The target is the bacterial secretion protein HlyD: MNYKTLTLTLLLGLATHTNLQAEEMMHHEGHDMSQTGEMSEQAAMVMTKGVITRLDEGSGKVGIKHEAIENLKMPAMTMVFRVADPALLQDLKVGDAVRFHAENPAGKLTVTAIQPQ

The starting nanobody, numbered sequentially along its chain, is: DVQLVESGGGLVQPGGSLRLSCAASGFTGGIPVMGWFRQAPGKEREFIGSISWSGGNTFYAVSEKGRFTISRDNSKNTLYLQMNSLRPEDTAVYYCAAVAYDPSDDATKYWGQGTLVTVSS

In silico complex, binder last:
């Protein structure tokens, strides 16, 4: 069973990689709609609202009660994610309202950006 | 261990309805989300929709809105797909899928073996 490939199909039934490629032309326009960091590769990055439900700094994981995650086709729910960089969890507390971006590389749900609202 | 078993496929006439079931078993860490996909002959597998375990919240592919309904019976650990107004282009193998927690991994996706739906006169 090759669930890794099928998993990406399950959660990313939209052609998400084509959306990312479409943003290359926006580098040409000078000021993009968003100037938040390295947005060139993440120009189609979807920020999702949520509330922190747990923090596991030692294991690099975060629980979030979130609204629907459009780029992953996930309904509103509570989910535990890996974090791309443990430093992203600094200064966050259980109960904080946040905006975050999540991806599912190789079937591992991962928060790649997160900040207080 | 972990199993997802689809049932309810078969031959149905255009305009007809069919309800698919997916029985989930062997999950020890809980199943936060389940969903349906399909694969027609010669086409890529396509997303139909998903549902959250605890809240029953749904998320549908835009193309399937209005004809297909996803539901879940928590007491039976079973996912359903109600399909109405079926058309020949709905002919496909329908797959159940789930994301579940593994104690050694974050989340692992599982697939059923599929059930064939044929819509034909």
């Amino acid at each position: 069973m090759n669930y890794k490939t099928l998993t990406l199909t399950l959660l990313l039934g939209l052609a998400t990689h084509t959306n990312l490629q479409a943003e290359e032309m926006m580098h040409h326009e000078g000021h993009d709609m968003s100037q938040t960091g390295e947005m060139s590769e993440q120009a189609a990055m979807v920020m999702t609202k949520g509330v922190i439900t747990r923090l596991d700094e030692g294991s690099g994981k975060v629980g979030i009660k979130h609204e629907a995650i459009e780029n992953l086709k996930m309904p509103a729910m509570t989910m535990v994610f890996r974090v791309a960089d443990p430093a992203l969890l600094q200064d966050l507390k259980v109960g904080d309202a946040v905006r975050f971006h999540a991806e599912n590389p190789a079937g591992k749900l991962t928060v790649t950006a997160i900040q207080p609202q | 261990d972990v199993q997802l078993v689809e049932s309810g496929g078969g031959l149905v006439q255009p305009g007809g309805s069919l309800r698919l079931s997916c029985a989930a078993s062997g999950f020890t860490g809980g199943i936060p989300v389940m969903g349906w996909f399909r694969q027609a002959p010669g086409k890529e597998r396509e997303f139909i929709g998903s549902i959250s375990w605890s809240g029953g919240n749904t998320f549908y592919a835009v193309s399937e809105k209005g004809r297909f309904t996803i539901s879940r019976d928590n007491s039976k650990n079973t996912l359903y797909l109600q399909m109405n107004s079926l058309r020949p282009e709905d002919t496909a193998v329908y797959y159940c899928a789930a994301v579940a927690y593994d104690p050694s991994d974050d989340a692992t996706k599982y697939w059923g073996q599929g059930t064939l739906v044929t819509v034909s006169s």

All structures and effects described here come from computation rather than laboratory measurement.

## Tyr101 to Phe, Thr108 to Leu

With Tyr101 to Phe and Thr108 to Leu, both in the binder's CDR3 loop, predicted affinity falls sharply. Tyr101 originally rests against target Met79 and Val80 and hydrogen-bonds to the Val80 backbone, while Thr108 makes no consistent contact. Losing the tyrosine hydroxyl may be the cause, but the variant cannot be placed reliably and the replacements are not separated. The starting design remains the baseline.

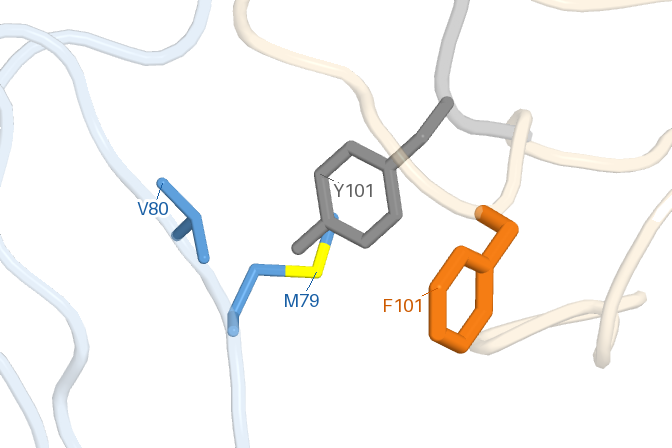
Tyr101 to Phe, overlaid on the earlier pose, with the old side chain gray, the new one orange, and target Met79 and Val80 blue. In every panel, a dashed line is a polar contact in that particular model; the text goes by what most predictions agree on, which may be fewer bonds.

## Asp105 to Gly

Asp105 to Gly, in CDR3, is strongly favored by the calculation and becomes the baseline. Either residue only grazes target Lys61, but the binder repositions: its Val99 now meets target Leu109, and its Asp106 lies against target Lys108 in a salt bridge. The aspartate may have kept the loop from settling into this arrangement.

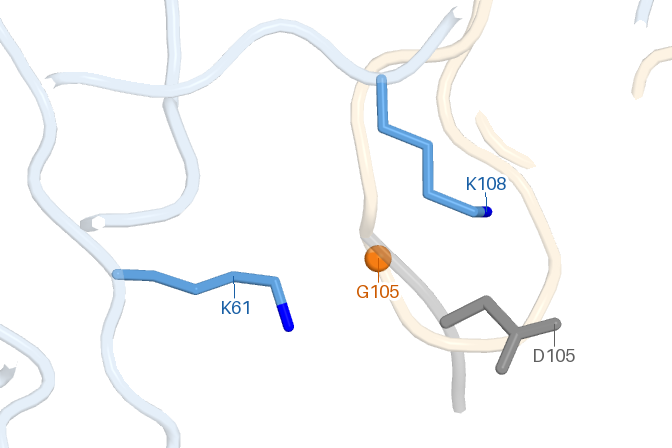
Asp105 to Gly, with target Lys61 and Lys108.

## Lys109 to Leu

Lys109 to Leu, in CDR3, leaves predicted affinity about level. The pose shifts and leucine adds packing against target Gly107, while the existing hydrogen bond to that residue persists. That bond joins two backbones, which may explain why the side chain matters little here. The baseline is unchanged.

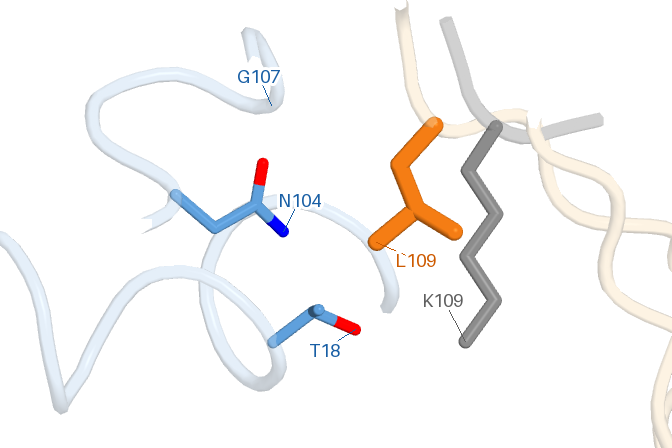
Binder Lys109 to Leu, with target Thr18, Asn104 and Gly107.

## Thr58 to Met

The design carrying Thr58 to Met, in CDR2, is predicted to bind much like the baseline and is not kept. Although the binder moves, both residues merely brush target Pro75, so the longer, more hydrophobic side chain apparently finds little to cover.

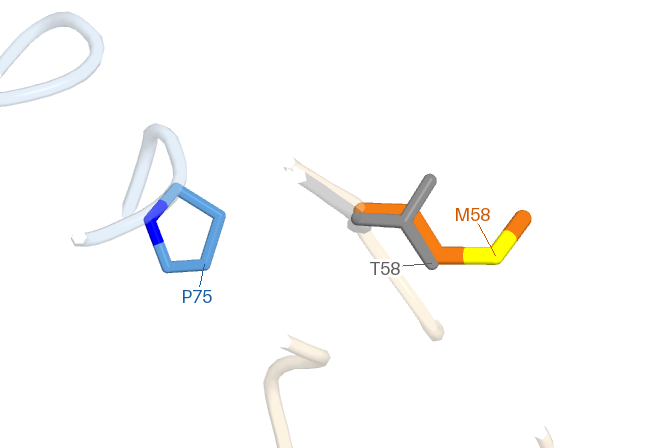
Thr58 to Met, with target Pro75.

## Asn57 to Phe, Lys109 to Phe

Combining Asn57 to Phe in CDR2 with Lys109 to Phe in CDR3 is disfavored by the calculation. Asn57 hydrogen-bonds to the backbone of target Ala76. Phenylalanine's side chain cannot, and in the altered pose it only skims target Pro75 and Ala76. Binder Phe109 keeps the backbone bond to target Gly107 and adds packing there and at Asn104. The lost polar contact plausibly outweighs this, though neither replacement is tested alone. Both are dropped.

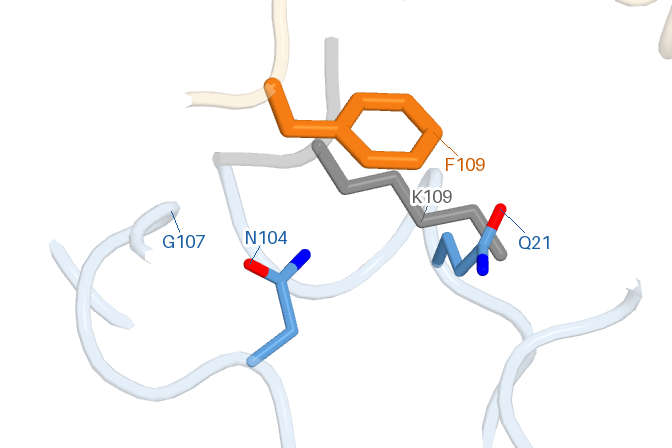
Binder Lys109 to Phe, with target Gln21, Asn104 and Gly107.

## Val33 to Ala, Lys109 to Leu

With Val33 to Ala in CDR1 and Lys109 to Leu in CDR3, predicted affinity rises, and both enter the baseline. Val33 touches target Pro75 and Met77, whereas Ala33 touches Met74 and Met77. The new leucine again rests on target Gly107. As the binder resettles, its Val99 also reaches target Met74, though its Pro32 and Tyr101 leave target Met79 and its Ala107 stops packing against target Leu109.

Since the leucine alone makes little difference, the gain seems to need the alanine. A smaller side chain may let the binder sit closer to target Met74.

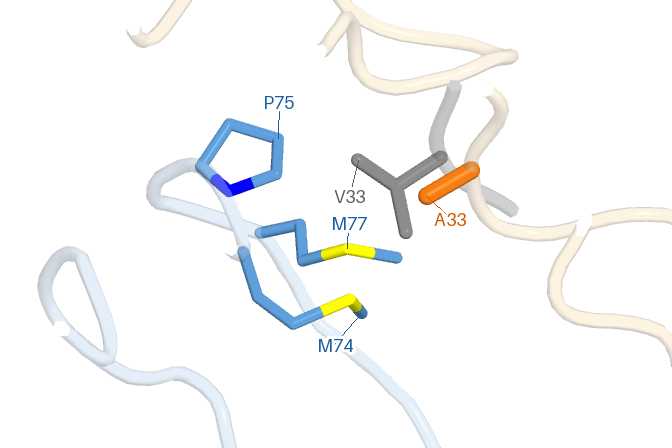
Val33 to Ala, with target Met74, Pro75 and Met77.

## Tyr101 to Ile

The design with Tyr101 to Ile is predicted to bind far worse and is set aside. Tyrosine both covers target Val80 and bonds to its backbone, while the shorter, nonpolar isoleucine holds no lasting contact. The binder shifts, gaining packing against target Met79 and Leu109, but its Ala33 and Val99 lose target Met74. Tyrosine's combination of reach, ring and hydroxyl appears hard to replace.

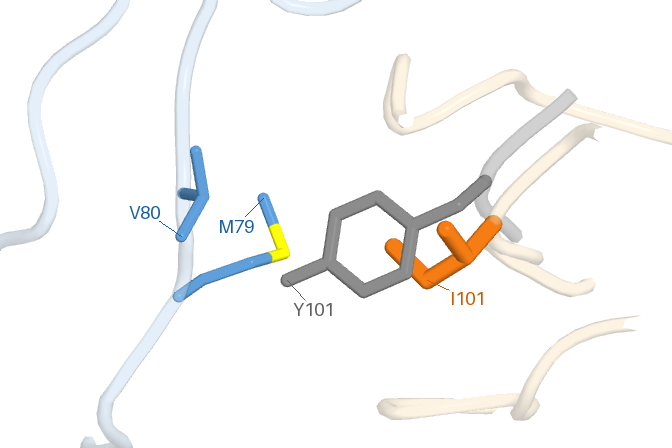
Tyr101 to Ile, with target Met79 and Val80.

## Thr108 to Arg, Leu109 to Tyr

Thr108 to Arg and Leu109 to Tyr, neighbors in CDR3, together lower predicted affinity, so the baseline stands. Threonine hardly reaches target Gly107 and Lys108, while arginine presses its positive charge against that lysine. Tyr109 trades the contacts with target Gly107 for a bond to the Leu72 backbone and packing against target Asn104 and Leu109. Binder Asp102 also loses its salt bridge to target Lys108. Charge repulsion is a reasonable suspect, but either replacement could contribute.

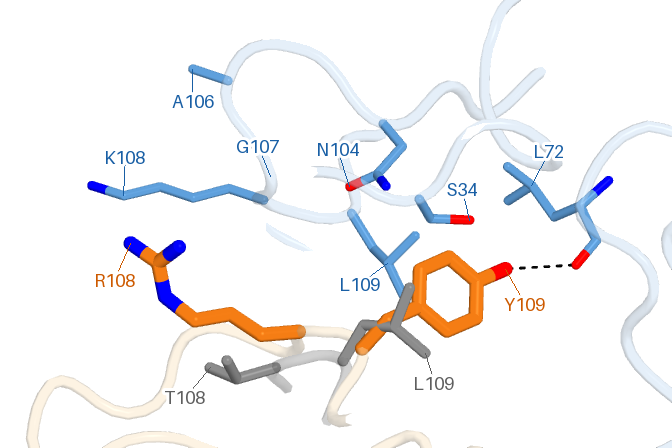
Binder Thr108 to Arg and Leu109 to Tyr, with the old binder overlaid on the new pose near target Leu72, Asn104, Gly107, Lys108 and Leu109.

## Ala107 to Trp

Ala107 to Trp, in CDR3, is strongly disfavored by the calculation and is not retained. Alanine's backbone hydrogen-bonds to that of target Leu109. Tryptophan lies against target Met79 and Leu109, but the bond disappears and the binder moves, taking its Ala33 and Phe59 off target Met74. The bulky ring probably prevents the close approach that backbone pairing requires.

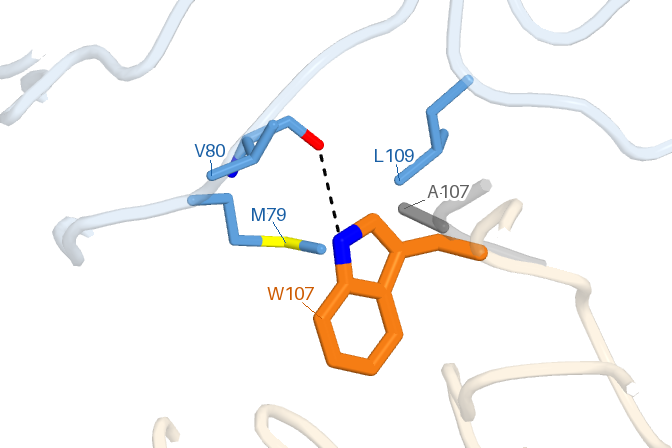
Ala107 to Trp, with target Met79, Val80 and Leu109.

## Pro32 to Leu

With Pro32 to Leu, in CDR1, the design is predicted to bind better and becomes the baseline. Proline touches only target Met77, while leucine spans Met77 and Met79. Binder Ala33 and Ser52 gain contact with target Pro75, although some contacts elsewhere go, including the salt bridge from binder Asp106 to target Lys108. Flexible, nonpolar methionines suit leucine, and bridging them likely accounts for the gain.

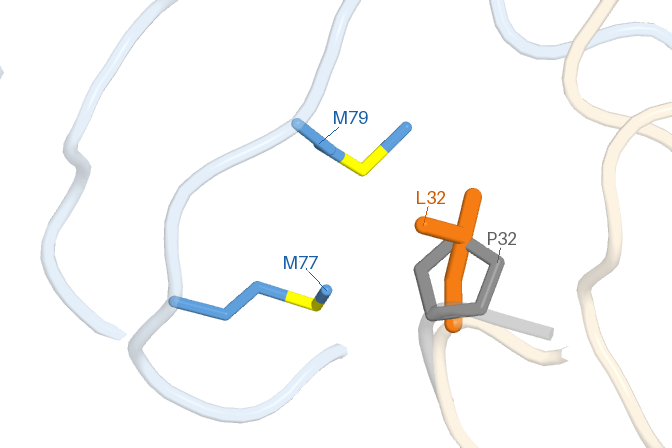
Pro32 to Leu, with target Met77 and Met79.

## Ser52 to Ile

After Ser52 to Ile, in CDR2, predicted affinity falls steeply, so serine stays. Both residues contact target Pro75 and Met77, but the pose changes: binder Leu32 loses target Met79, and binder Ala33 loses target Met74 and Pro75. Isoleucine may be large enough to wedge the neighboring CDR1 away.

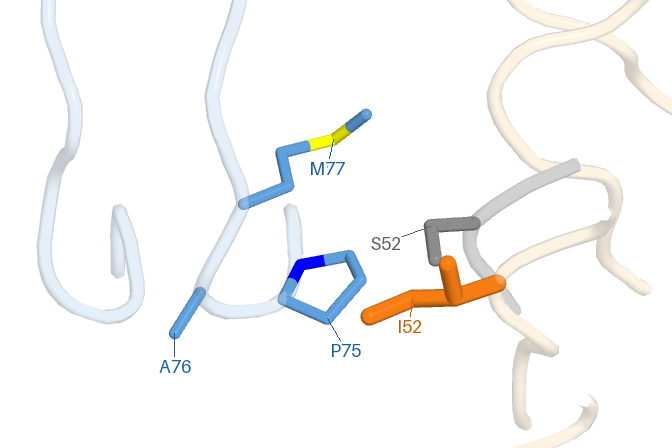
Ser52 to Ile, with target Pro75, Ala76 and Met77.

## Val99 to Phe

Val99 to Phe, in CDR3, gives a design predicted to bind worse, and the baseline holds. The ring reaches the same target residues as valine, Met74 and Leu109. The binder shifts and gains contacts farther along CDR3, but its Ala33 loses target Met74. Valine seems to fill this hydrophobic space well enough already.

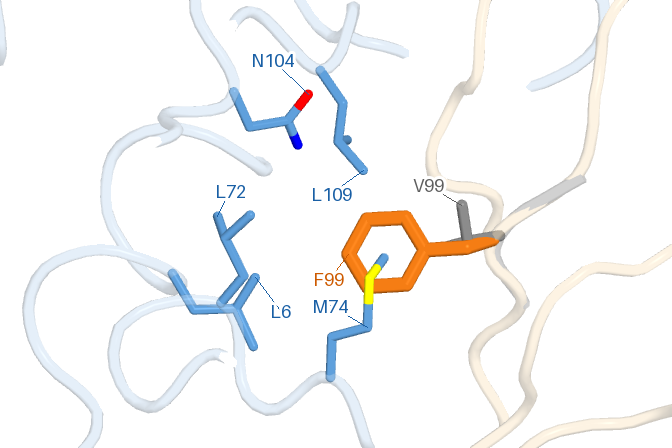
Val99 to Phe, with the old binder overlaid on the new pose near target Leu6, Leu72, Met74, Asn104 and Leu109.

## Tyr101 to Glu, Gly105 to Trp

The CDR3 pair Tyr101 to Glu and Gly105 to Trp is heavily disfavored by the calculation, and neither is kept. Glutamate gives up tyrosine's hold on target Val80 and finds no stable partner. Gly105 by now bonds through its backbone to target Lys61, a link that tryptophan exchanges for contact with target Arg54. The effects cannot be separated, though the result matches the other designs lacking Tyr101.

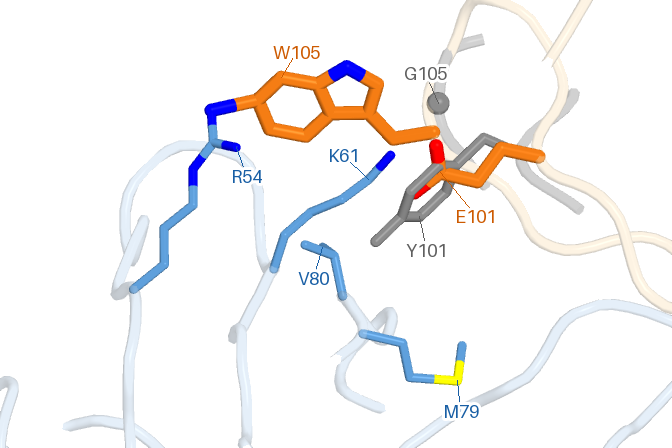
Tyr101 to Glu and Gly105 to Trp, with target Arg54, Lys61, Met79 and Val80.

## Gly105 to Glu

Gly105 to Glu makes no appreciable difference to predicted affinity, and glycine remains. Glutamate preserves the backbone bond to target Lys61 and adds a salt bridge to target Arg54, whose benefit may be offset by the cost of shedding water. Since this acid is tolerated, the earlier aspartate's drawback was probably more than a matter of negative charge.

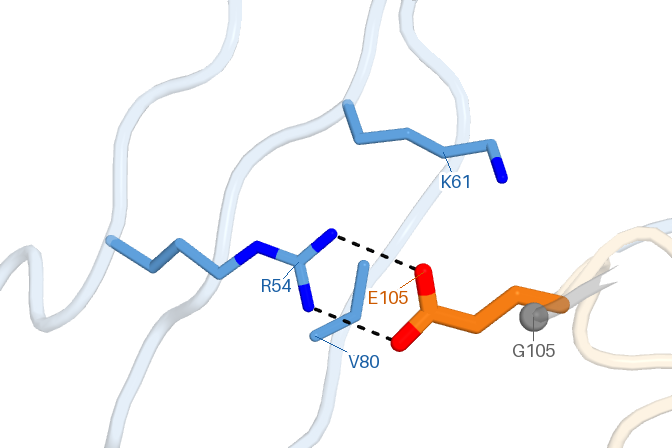
Gly105 to Glu, with target Arg54, Lys61 and Val80.

## Phe59 to Tyr, Gly105 to His

Phe59 to Tyr in CDR2, together with Gly105 to His in CDR3, is neither favored nor disfavored by the calculation. Tyrosine keeps phenylalanine's contacts with target Ala68, Lys73 and Pro75 but loses Glu70. Histidine maintains the bond to target Lys61, which uses only the binder's backbone. The main interactions appear intact, and the baseline is unchanged.

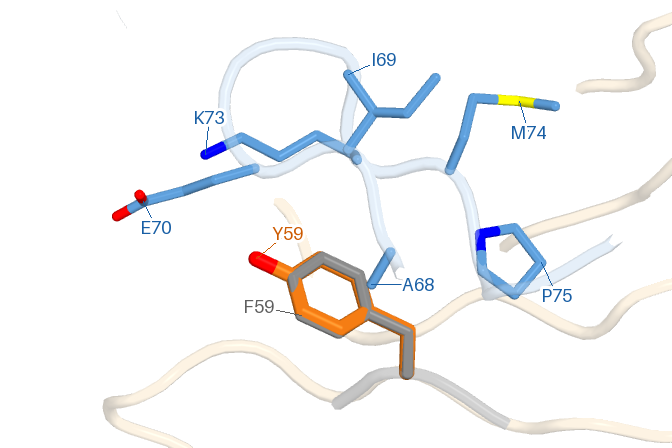
Phe59 to Tyr, with target Ala68, Ile69, Glu70, Lys73, Met74 and Pro75.

## Thr58 to Leu

With Thr58 to Leu, predicted affinity stays about the same, and threonine is retained. Like threonine and methionine, leucine scarcely reaches target Pro75. This CDR2 position seems too peripheral for added hydrophobic surface to count.

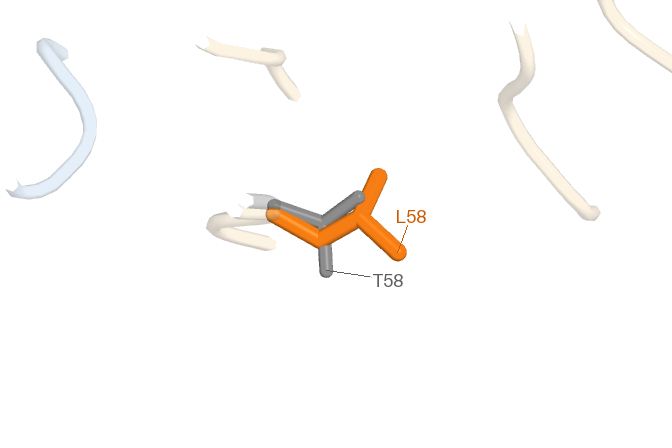
Thr58 to Leu, with no target residue near enough to draw.

## Ser52 to Val, Phe59 to Leu

A design with Ser52 to Val and Phe59 to Leu, both in CDR2, is predicted to bind about as well as the baseline and does not replace it. Valine keeps serine's contacts with target Pro75 and Met77, and leucine keeps target Ala68, Lys73 and Pro75 while losing Glu70. In the shifted pose, binder Asn57 loses its bond to target Ala76, and binder Asp106 gains packing against target Arg82. Valine may fit where the larger isoleucine does not, although the accompanying leucine could help make room.

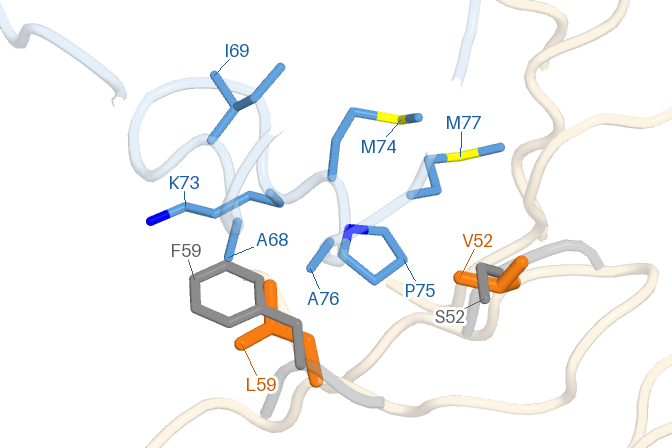
Ser52 to Val and Phe59 to Leu, with target residues including Ala68, Lys73, Pro75, Ala76 and Met77.

## What the target asks of a binder

The best design overall carries Pro32 to Leu, Val33 to Ala, Asp105 to Gly and Lys109 to Leu. It is predicted to bind far better than the start, with a confidently modelled interface.

Its sequence is: DVQLVESGGGLVQPGGSLRLSCAASGFTGGILAMGWFRQAPGKEREFIGSISWSGGNTFYAVSEKGRFTISRDNSKNTLYLQMNSLRPEDTAVYYCAAVAYDPSGDATLYWGQGTLVTVSS

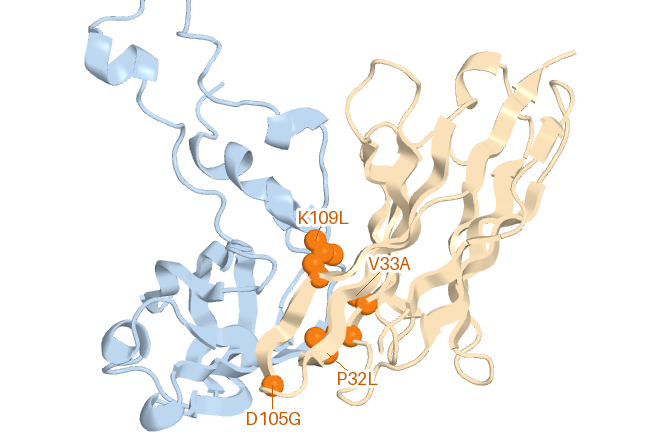
The final complex, with the target pale blue, the binder pale orange, and side chains that differ from the start as orange spheres.

The predictions favor carefully sized side chains over the target's hydrophobic Met74, Pro75, Met77 and Met79: leucine at binder position 32, alanine at 33, something small at 52 and valine at 99. Nearby, binder Phe47 and Phe59 cover target Lys73, while Ser50 and Asn57 supply hydrogen bonds to the target backbone.

In CDR3, they favor Tyr101 against target Val80, and acids facing the target's positive charges: Asp102 with Lys108, and Asp106 with Lys61 and Arg82. Binder Ala107 and Leu109 pair backbone to backbone with target Leu109 and Gly107, respectively.

There is latitude at binder positions 58 and 59, and at 105, where glycine, glutamate and histidine fare similarly but aspartate is disfavored. The calculations argue against replacing Tyr101, against bulky residues at 52, 99 or 107 and, less certainly, against a positive charge beside target Lys108.